# Side-chain changes in a minibinder against a bacterial FCP1 homology domain-containing protein

Target sequence: MIKTIAIDLDGVLNTYCGNYNENEIAPPKEGVHEFLAKLAENYKIEIFTVRNTKLTAKWLIDNDLDRYVSNITNVKNPFASAFIDDRAIRFNGDYDETLNEITGFKPYWR

Starting binder sequence: SKKEEIAKILDEMIEIAPEFKEEVEEFRKILESGDLSDKELYKALDEFEFKNPTIPIKFVKKLFEVLEILKQ

Co-folded model of the target and the binder:
């Protein structure tokens, strides 16, 4: 039974750094091909994004990343084993630690 | 023929993603009606809204194949 990983597009697969343009997807990050190839060895990869599906698919195809991806979705997959997201807080079960972590939180690209 | 080639791809699209059968069949009816030029068909398909929020990449790749044929 293959597990699914849900992965964000902007800021994870590409060089997005906060200047959102709905018609343009930033270039792929250095190392993303090797990363997705390794991930795809053991997981189904689903792109979790609010971006237009056709634009996302075209971007993946144009950058030779489509071979590693199974699906594109804008809904949170309840069966995903994990989520890779540049703006997530990894919840470790401690509410006080999480409240402290939120204070001043910034994604790596800010 | 161009229409026959597209019809085969529409069959493949349904096989890849049966959840989109209704939408693909709607496009097939438009194609087979003969009412639209290739350019009009391209626009209709390019703007077509698929109601399931999760789309297999293989389905989208086939959609792009149809769009490319209509561009010829």
């Amino acid at each position: 039974m293959i597990k699914t990983i849900a992965i964000d597009l902007d800021g994870v697969l590409n060089t997005y750094c906060g200047n959102y343009n709905e018609n343009e997807i930033a270039p792929p990050k250095e190392g993303v091909h090797e990363f997705l190839a390794k991930l795809a060895e053991n997981y189904k990869i689903e792109i979790f994004t609010v971006r237009n599906t056709k634009l996302t698919a075209k971007w993946l195809i144009d950058n030779d990343l489509d071979r590693y991806v199974s699906n594109i979705t804008n809904v949170k997959n309840p069966f995903a084993s994990a989520f890779i997201d540049d703006r997530a807080i990894r919840f470790n079960g401690d509410y006080d630690e999480t409240l402290n972590e939120i204070t001043g939180f910034k994604p790596y690209w800010r | 023929s161009k229409k026959e080639e597209i019809a085969k791809i529409l069959d493949e699209m349904i096989e890849i993603a049966p959840e989109f059968k209704e939408e693909v069949e709607e496009f097939r009816k438009i194609l087979e009606s003969g009412d639209l030029s290739d350019k009009e068909l391209y626009k209709a398909l390019d703007e077509f809204e698929f109601k399931n929020p999760t789309i297999p990449i293989k389905f989208v790749k086939k959609l792009f194949e149809v769009l490319e044929i209509l561009k010829q």

The site on the target, an FCP1 homology domain-containing protein, comprises a helical face bearing Thr53, Lys54, Ala57, Lys58 and Ile61, the nearby Asp66, and a loop and strand running from Val69 to Val75. The 72-residue binder lays a short strand against the target strand and its fourth helix against the helical face. All structures and binding effects described here are computed predictions, not measurements. Each variant is made from, and compared with, the best design so far.

## I57D

Binder Ile57, in the fourth helix, rests against target Ala57 and Ser70 and shares a backbone hydrogen bond with the latter. Aspartate here is expected to hurt greatly. No reliable bound arrangement emerges, probably because a charge is costly to bury in this largely nonpolar spot near target Asp66.

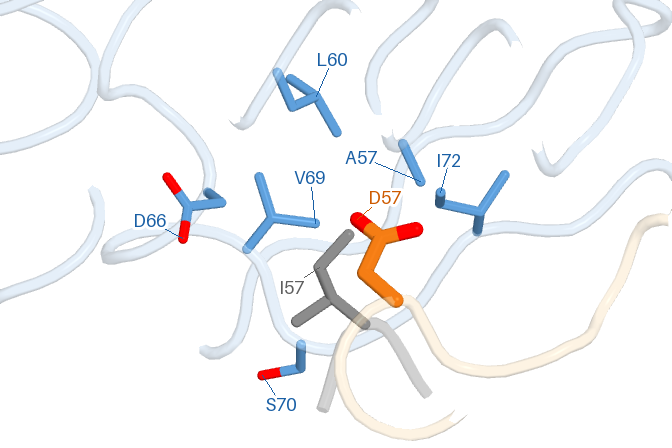
I57D overlaid on the earlier pose, with the old side chain gray, the new one orange, and target residues including Ala57, Asp66 and Ser70 blue. These views use one predicted model apiece and draw its polar contacts as dashes; the text goes by what most predictions agree on, which may be fewer bonds.

## I55S+F64D

Ile55 in the binder strand touches target Thr53, while binder Phe64 covers target Lys54, Ala57, Lys58 and Ile61. The modelled interaction gets much weaker. Ser55 keeps only the backbone bond to target Ile72, and Asp64 reaches only target Ile61. Lost nonpolar contact at either position could be responsible.

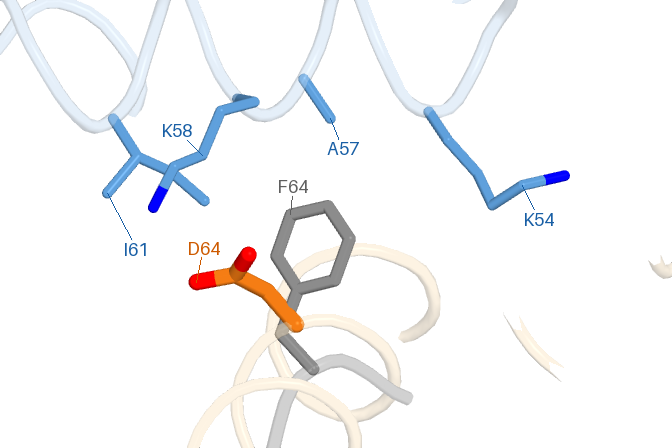
F64D beside target Lys54, Ala57, Lys58 and Ile61.

## T54E+I55S+K61F

Binder Thr54 hydrogen-bonds to target Thr53's neighbouring strand at Thr73, Ile55 touches target Thr53, and Lys61 forms a salt bridge with target Asp66. This variant is expected to be a far weaker binder. The binder shifts, pairing Glu54 with target Lys44 and setting Phe61 on the helical face. These contacts apparently cannot replace the lost backbone bonds to target Ser70 and Ile72.

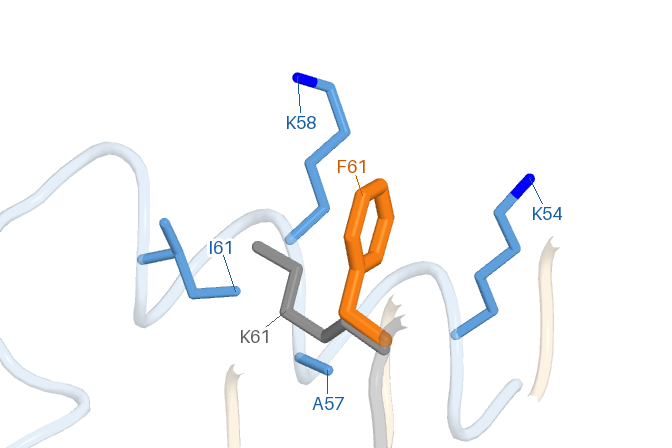
K61F near target Lys54, Ala57, Lys58 and Ile61, with the old binder overlaid on the new pose.

## I57Q

Glutamine replaces binder Ile57 against target Ala57 and Ser70. Predicted binding weakens sharply, and the binder cannot be placed with confidence. Since glutamine is neutral, polarity even without charge seems to suit this spot poorly.

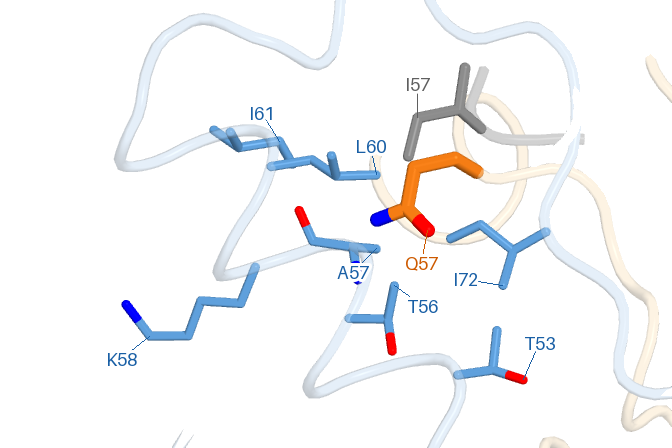
I57Q overlaid on the earlier pose, near target Ala57, Leu60, Ile61 and Ile72.

## T54A+I55K

Both changes fall in the binder strand, where Thr54 contacts target Asn71 and Thr73, and Ile55 contacts target Thr53 and Ile72. Together they are expected to hurt. Lys55 preserves the isoleucine's contacts, whereas Ala54 loses the hydrogen bond to target Thr73. The missing hydroxyl is a plausible cause, though its effect is not isolated.

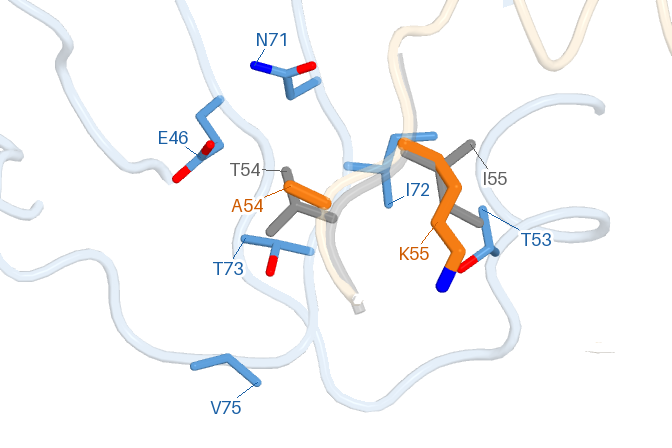
T54A+I55K with target Thr53, Asn71, Ile72 and Thr73.

## I57V+L63F

Binder Ile57 lies on target Ala57 and Ser70, and Leu63 on target Lys54. With both replaced, the modelled interaction is about unchanged. Val57 touches target Asp66 and Val69 through Ile72, and Phe63 stays on target Lys54. Keeping both side chains hydrophobic likely preserves the fit, but the pair is not carried forward.

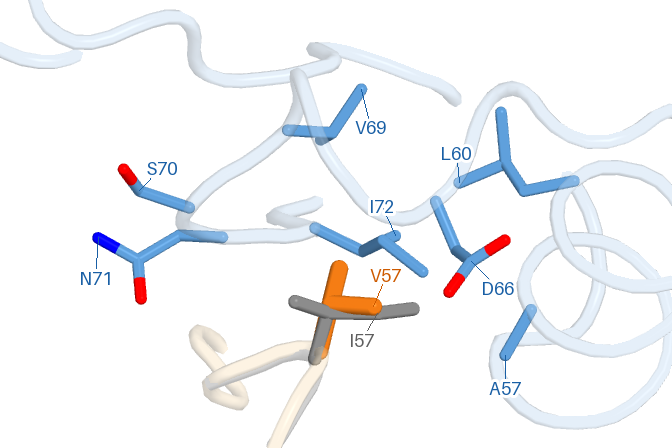
I57V among target Asp66, Val69, Ser70, Asn71 and Ile72.

## F64L

The ring of binder Phe64 spans target Lys54, Ala57, Lys58 and Ile61. Leucine is expected to make little difference and is not kept. It retains all these partners except Ile61, while binder Asp46 and Glu49 gain salt bridges to target Lys54. An aromatic ring appears dispensable here.

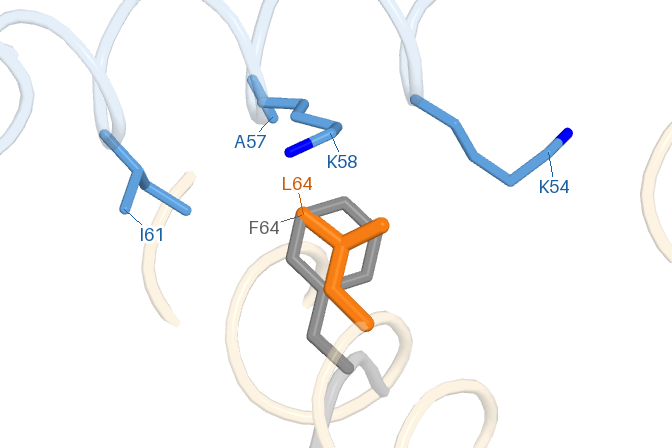
F64L against target Lys54, Ala57, Lys58 and Ile61.

## F64Q

Binder Phe64, on the same helical face, becomes glutamine. A much weaker binder is predicted. Gln64 only grazes target Lys54 and Ile61. The contrast with leucine suggests that this surface, which includes the hydrocarbon stems of lysines, prefers a nonpolar partner.

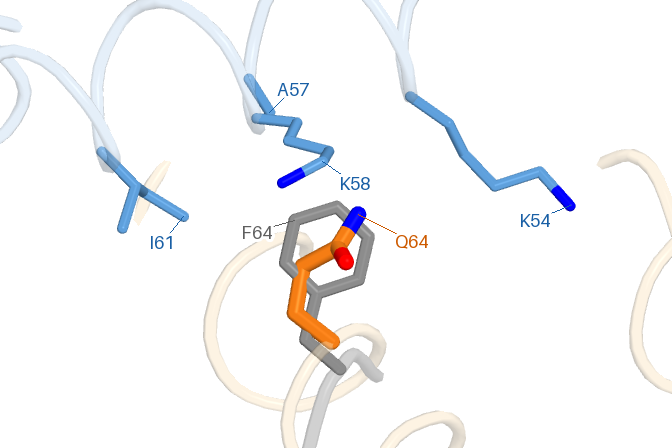
F64Q facing target Lys54, Ala57, Lys58 and Ile61.

## L45Q+I55W+I57Y

Leu45, in the binder's third helix, hardly reaches target Lys54, while Ile55 and Ile57 sit on target Thr53 and Ala57, respectively. The combination is expected to hurt severely. Without a dependable pose, contacts offer no explanation, although tyrosine may be too bulky or polar for binder position 57.

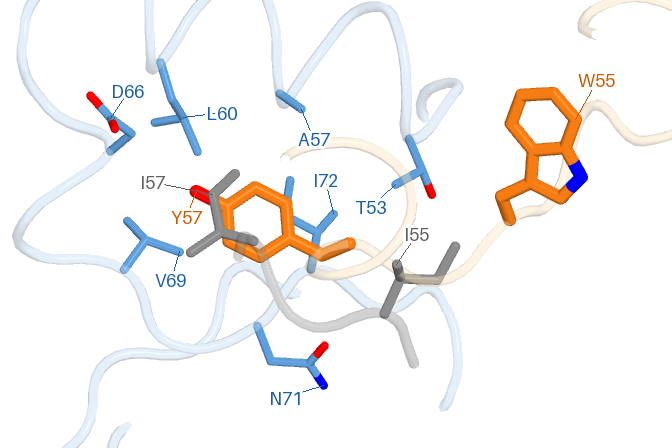
I55W+I57Y near target Thr53, Ala57, Val69 and Ile72.

## I55W+I57M

Tryptophan replaces binder Ile55 at target Thr53, and methionine replaces Ile57 at target Ala57 and Ser70. The modelled interaction gets stronger, making this the best design so far. Trp55 adds contact with target Lys54, Met57 extends to target Ile61, Asp66, Val69 and Ile72, and both keep their backbone bonds. Flexible, nonpolar methionine may fill the space between helix and strand more fully, but the two changes are not tested separately.

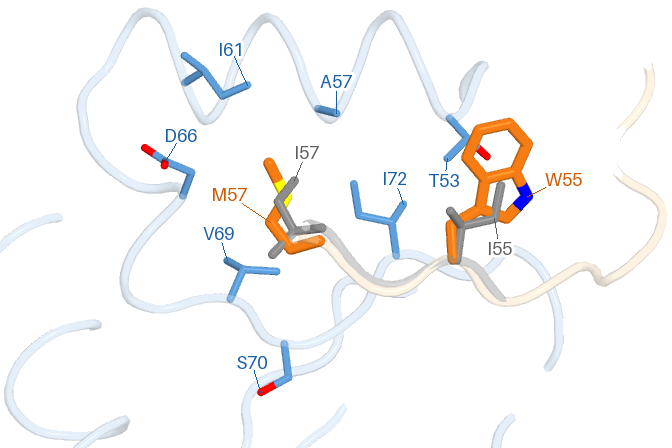
I55W+I57M with target Thr53, Ala57, Ile61, Val69 and Ile72.

## F48T

Phe48, in a binder loop, now only brushes target Lys54. Threonine is expected to help and joins Trp55 and Met57 in the best design so far. Thr48 makes no lasting target contact, so the contacts do not explain the gain.

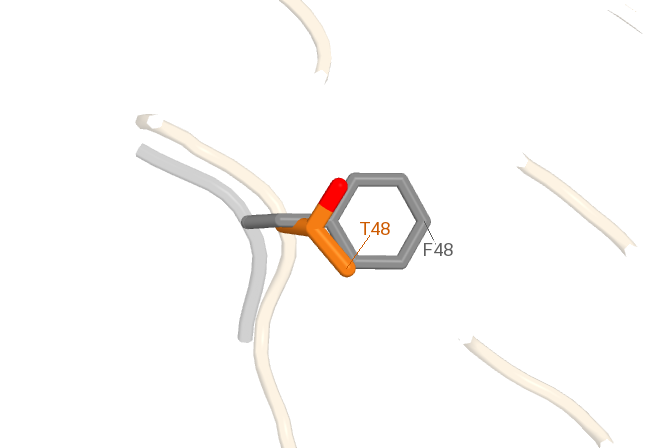
F48T, with no target residue close enough to be drawn.

## D46Y

Asp46, in the binder's third helix, holds target Lys54 through a salt bridge and a backbone hydrogen bond. The tyrosine variant is expected to be a weaker binder. Tyr46 keeps the hydrogen bond and leans on the lysine, which in this setting probably does not repay the lost charge pairing.

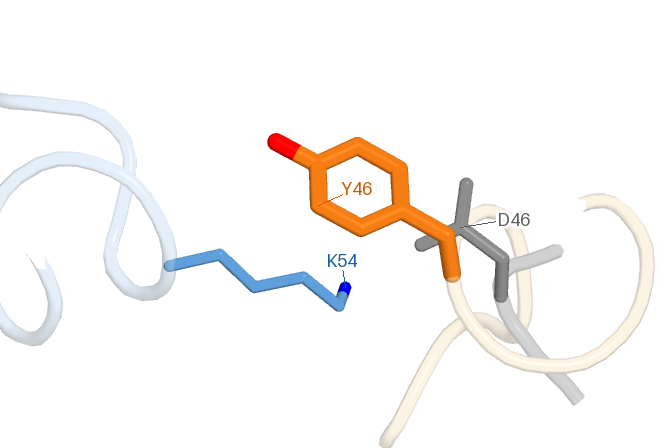
D46Y next to target Lys54.

## D46Y+T54I+L63A

Binder Asp46 pairs with target Lys54, Leu63 grazes that lysine, and Thr54 hydrogen-bonds to target Thr73. Changing all three makes the modelled interaction far weaker. The salt bridge is gone, Ile54 touches only target Asn71, and Ala63 has no persistent partner. The loss exceeds that of D46Y alone, suggesting a further cost from one or both added changes.

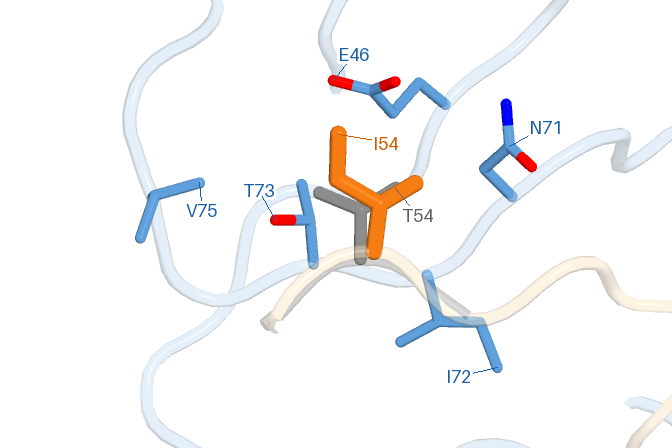
T54I beside target Asn71, Ile72 and Thr73.

## T48M

Binder Thr48, which has no stable target contact, becomes methionine. This is expected to hurt considerably. Met48 also stays off the target, but target Lys54 loses its backbone bond with binder Asp46 and its contact with Trp55, while other contacts form nearby. The loop residue may act indirectly by positioning its neighbours.

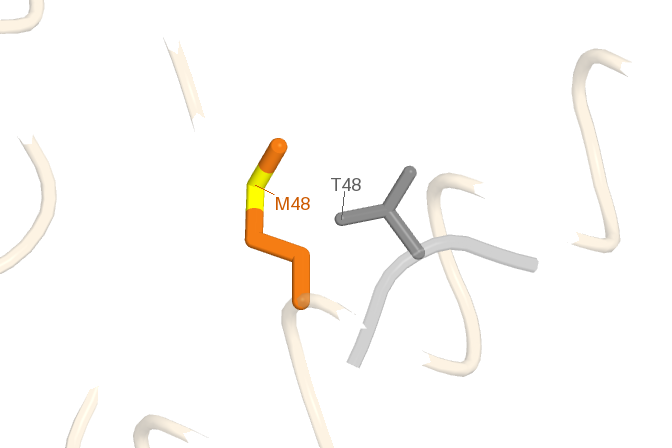
T48M with the old binder overlaid on the new pose and no target residue near enough to draw.

## M57H+F64L

Binder Met57 sits among target Ala57, Ile61, Asp66, Val69 and Ile72, and Phe64 covers the helical face. Predicted binding falls steeply. His57 gains target Leu60 but loses Ile72, and Leu64 misses target Ile61. Because F64L is neutral in the starting design, the polar histidine is the likelier cause.

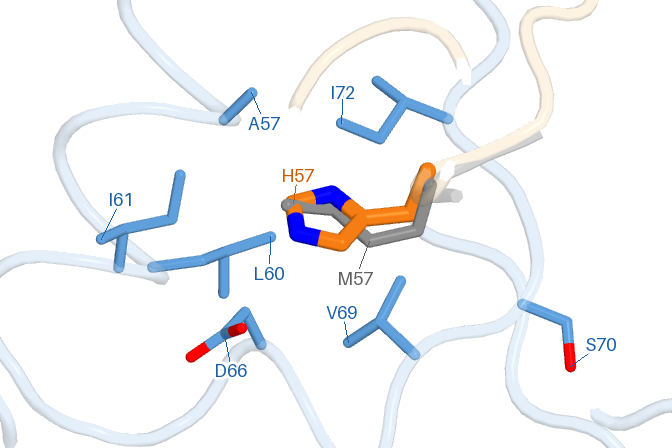
M57H among target Ala57, Leu60, Ile61, Val69 and Ile72.

## D46Y+W55I+F64V

Binder Asp46, Trp55 and Phe64 all contact target Lys54, the first through a salt bridge. The variant is expected to be a stronger binder and becomes the best design so far. Tyr46 lies against target Asn52, Lys54 and Leu55, with backbone hydrogen bonds to the first two. Ile55 retains target Thr53, Val64 touches target Lys58 and Ile61, and Met57 gains target Leu60. Since D46Y alone is unfavorable, the smaller residues at 55 and 64 may let the tyrosine settle differently.

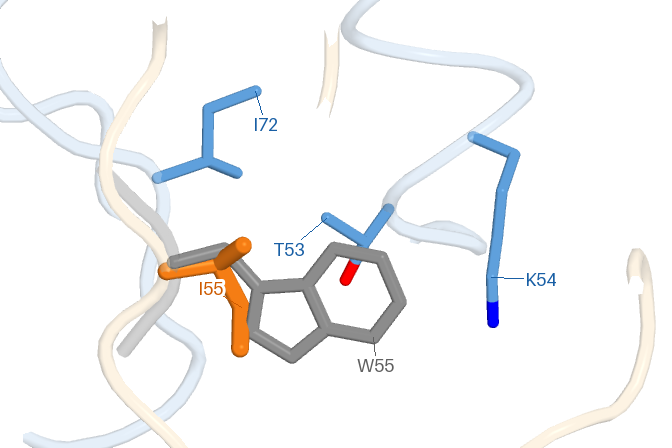
W55I with target Thr53, Lys54 and Ile72.

## Y46H+E47W+M57V

Binder Tyr46 covers target Asn52, Lys54 and Leu55, Glu47 skims the same lysine, and Met57 spans helix and strand. The modelled interaction becomes much weaker. His46 keeps its backbone bonds but packs only against target Asn52, Trp47 adds little, and Val57 loses target Ala57, Leu60, Ile61 and Asp66. Valine is tolerated in I57V+L63F, so the cost may reflect giving up methionine's reach together with tyrosine's packing.

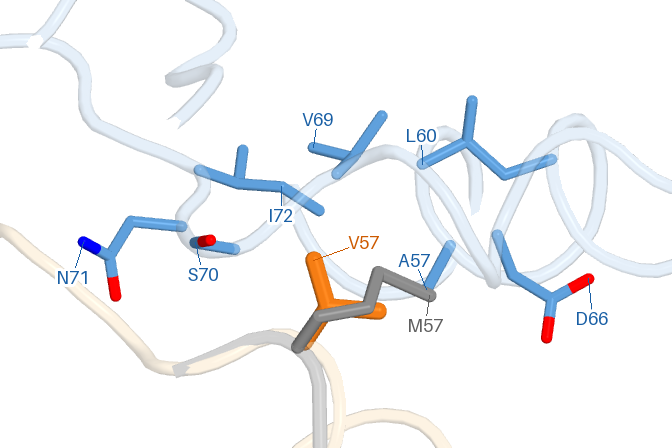
M57V near target Ala57, Leu60, Val69 and Ile72.

## E47I+K61R+V64A

Binder Glu47 lightly touches target Lys54, Lys61 contacts target Ile61 and Asp66, and Val64 meets target Lys58 and Ile61. These changes are expected to hurt greatly. Ile47 remains peripheral, Arg61 keeps only the salt bridge, and Ala64 scarcely reaches the target. Thinner packing around target Ile61 probably contributes, as may binder Lys71 approaching the like-charged target Lys58.

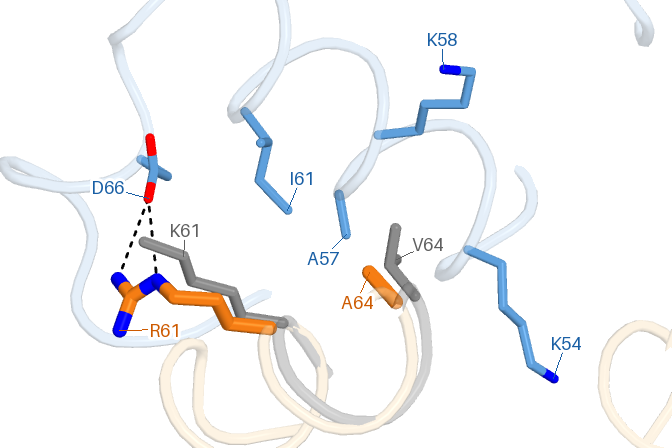
K61R+V64A with target Lys58, Ile61 and Asp66.

## F50L+E68D

Phe50, in a binder loop, grazes target Lys54, while Glu68 in the fourth helix both lies against target Lys58 and pairs with its charge. A weaker binder is expected. Leu50 has no regular contact, Asp68 keeps only the salt bridge, and binder Tyr46 and Val64 lose contacts too. Aspartate may be too short to pack along the lysine, though the loop change could also matter.

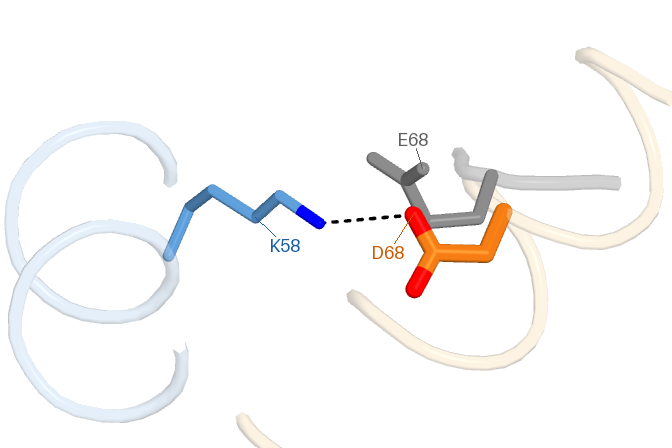
E68D beside target Lys58.

## The final design and what the predictions favor

The best design overall comes from the D46Y+W55I+F64V variant and differs from the start by D46Y+F48T+I57M+F64V. It is expected to be a far stronger binder than the starting design, and its interface is predicted with confidence.

Final binder sequence: SKKEEIAKILDEMIEIAPEFKEEVEEFRKILESGDLSDKELYKALYETEFKNPTIPMKFVKKLVEVLEILKQ

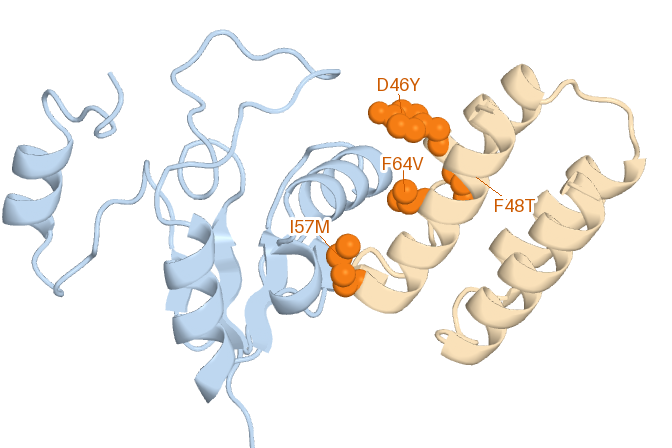
The final complex, with the target pale blue, the binder pale orange and side chains that differ from the start as orange spheres.

The predictions favor a binder whose backbone pairs with target Ile72 and Ser70 through positions 55 and 57, with threonine at 54 to hydrogen-bond to target Thr73. Binder position 55 accommodates isoleucine or tryptophan. Position 57 calls for a nonpolar side chain, and methionine reaches both the target helix and strand. Position 64 also favors a hydrophobic residue, whether phenylalanine, leucine or valine, depending on its neighbours.

Around this core, binder Lys61 and Glu68 complement target Asp66 and Lys58 while also supplying packing. Threonine is preferred to phenylalanine or methionine at binder position 48, and tyrosine at 46 is favored only alongside the changes to Ile55 and Val64. The predictions argue against charged or polar residues at binder positions 57 and 64, and against combinations that remove the Thr54 hydroxyl or thin the packing on the target helix.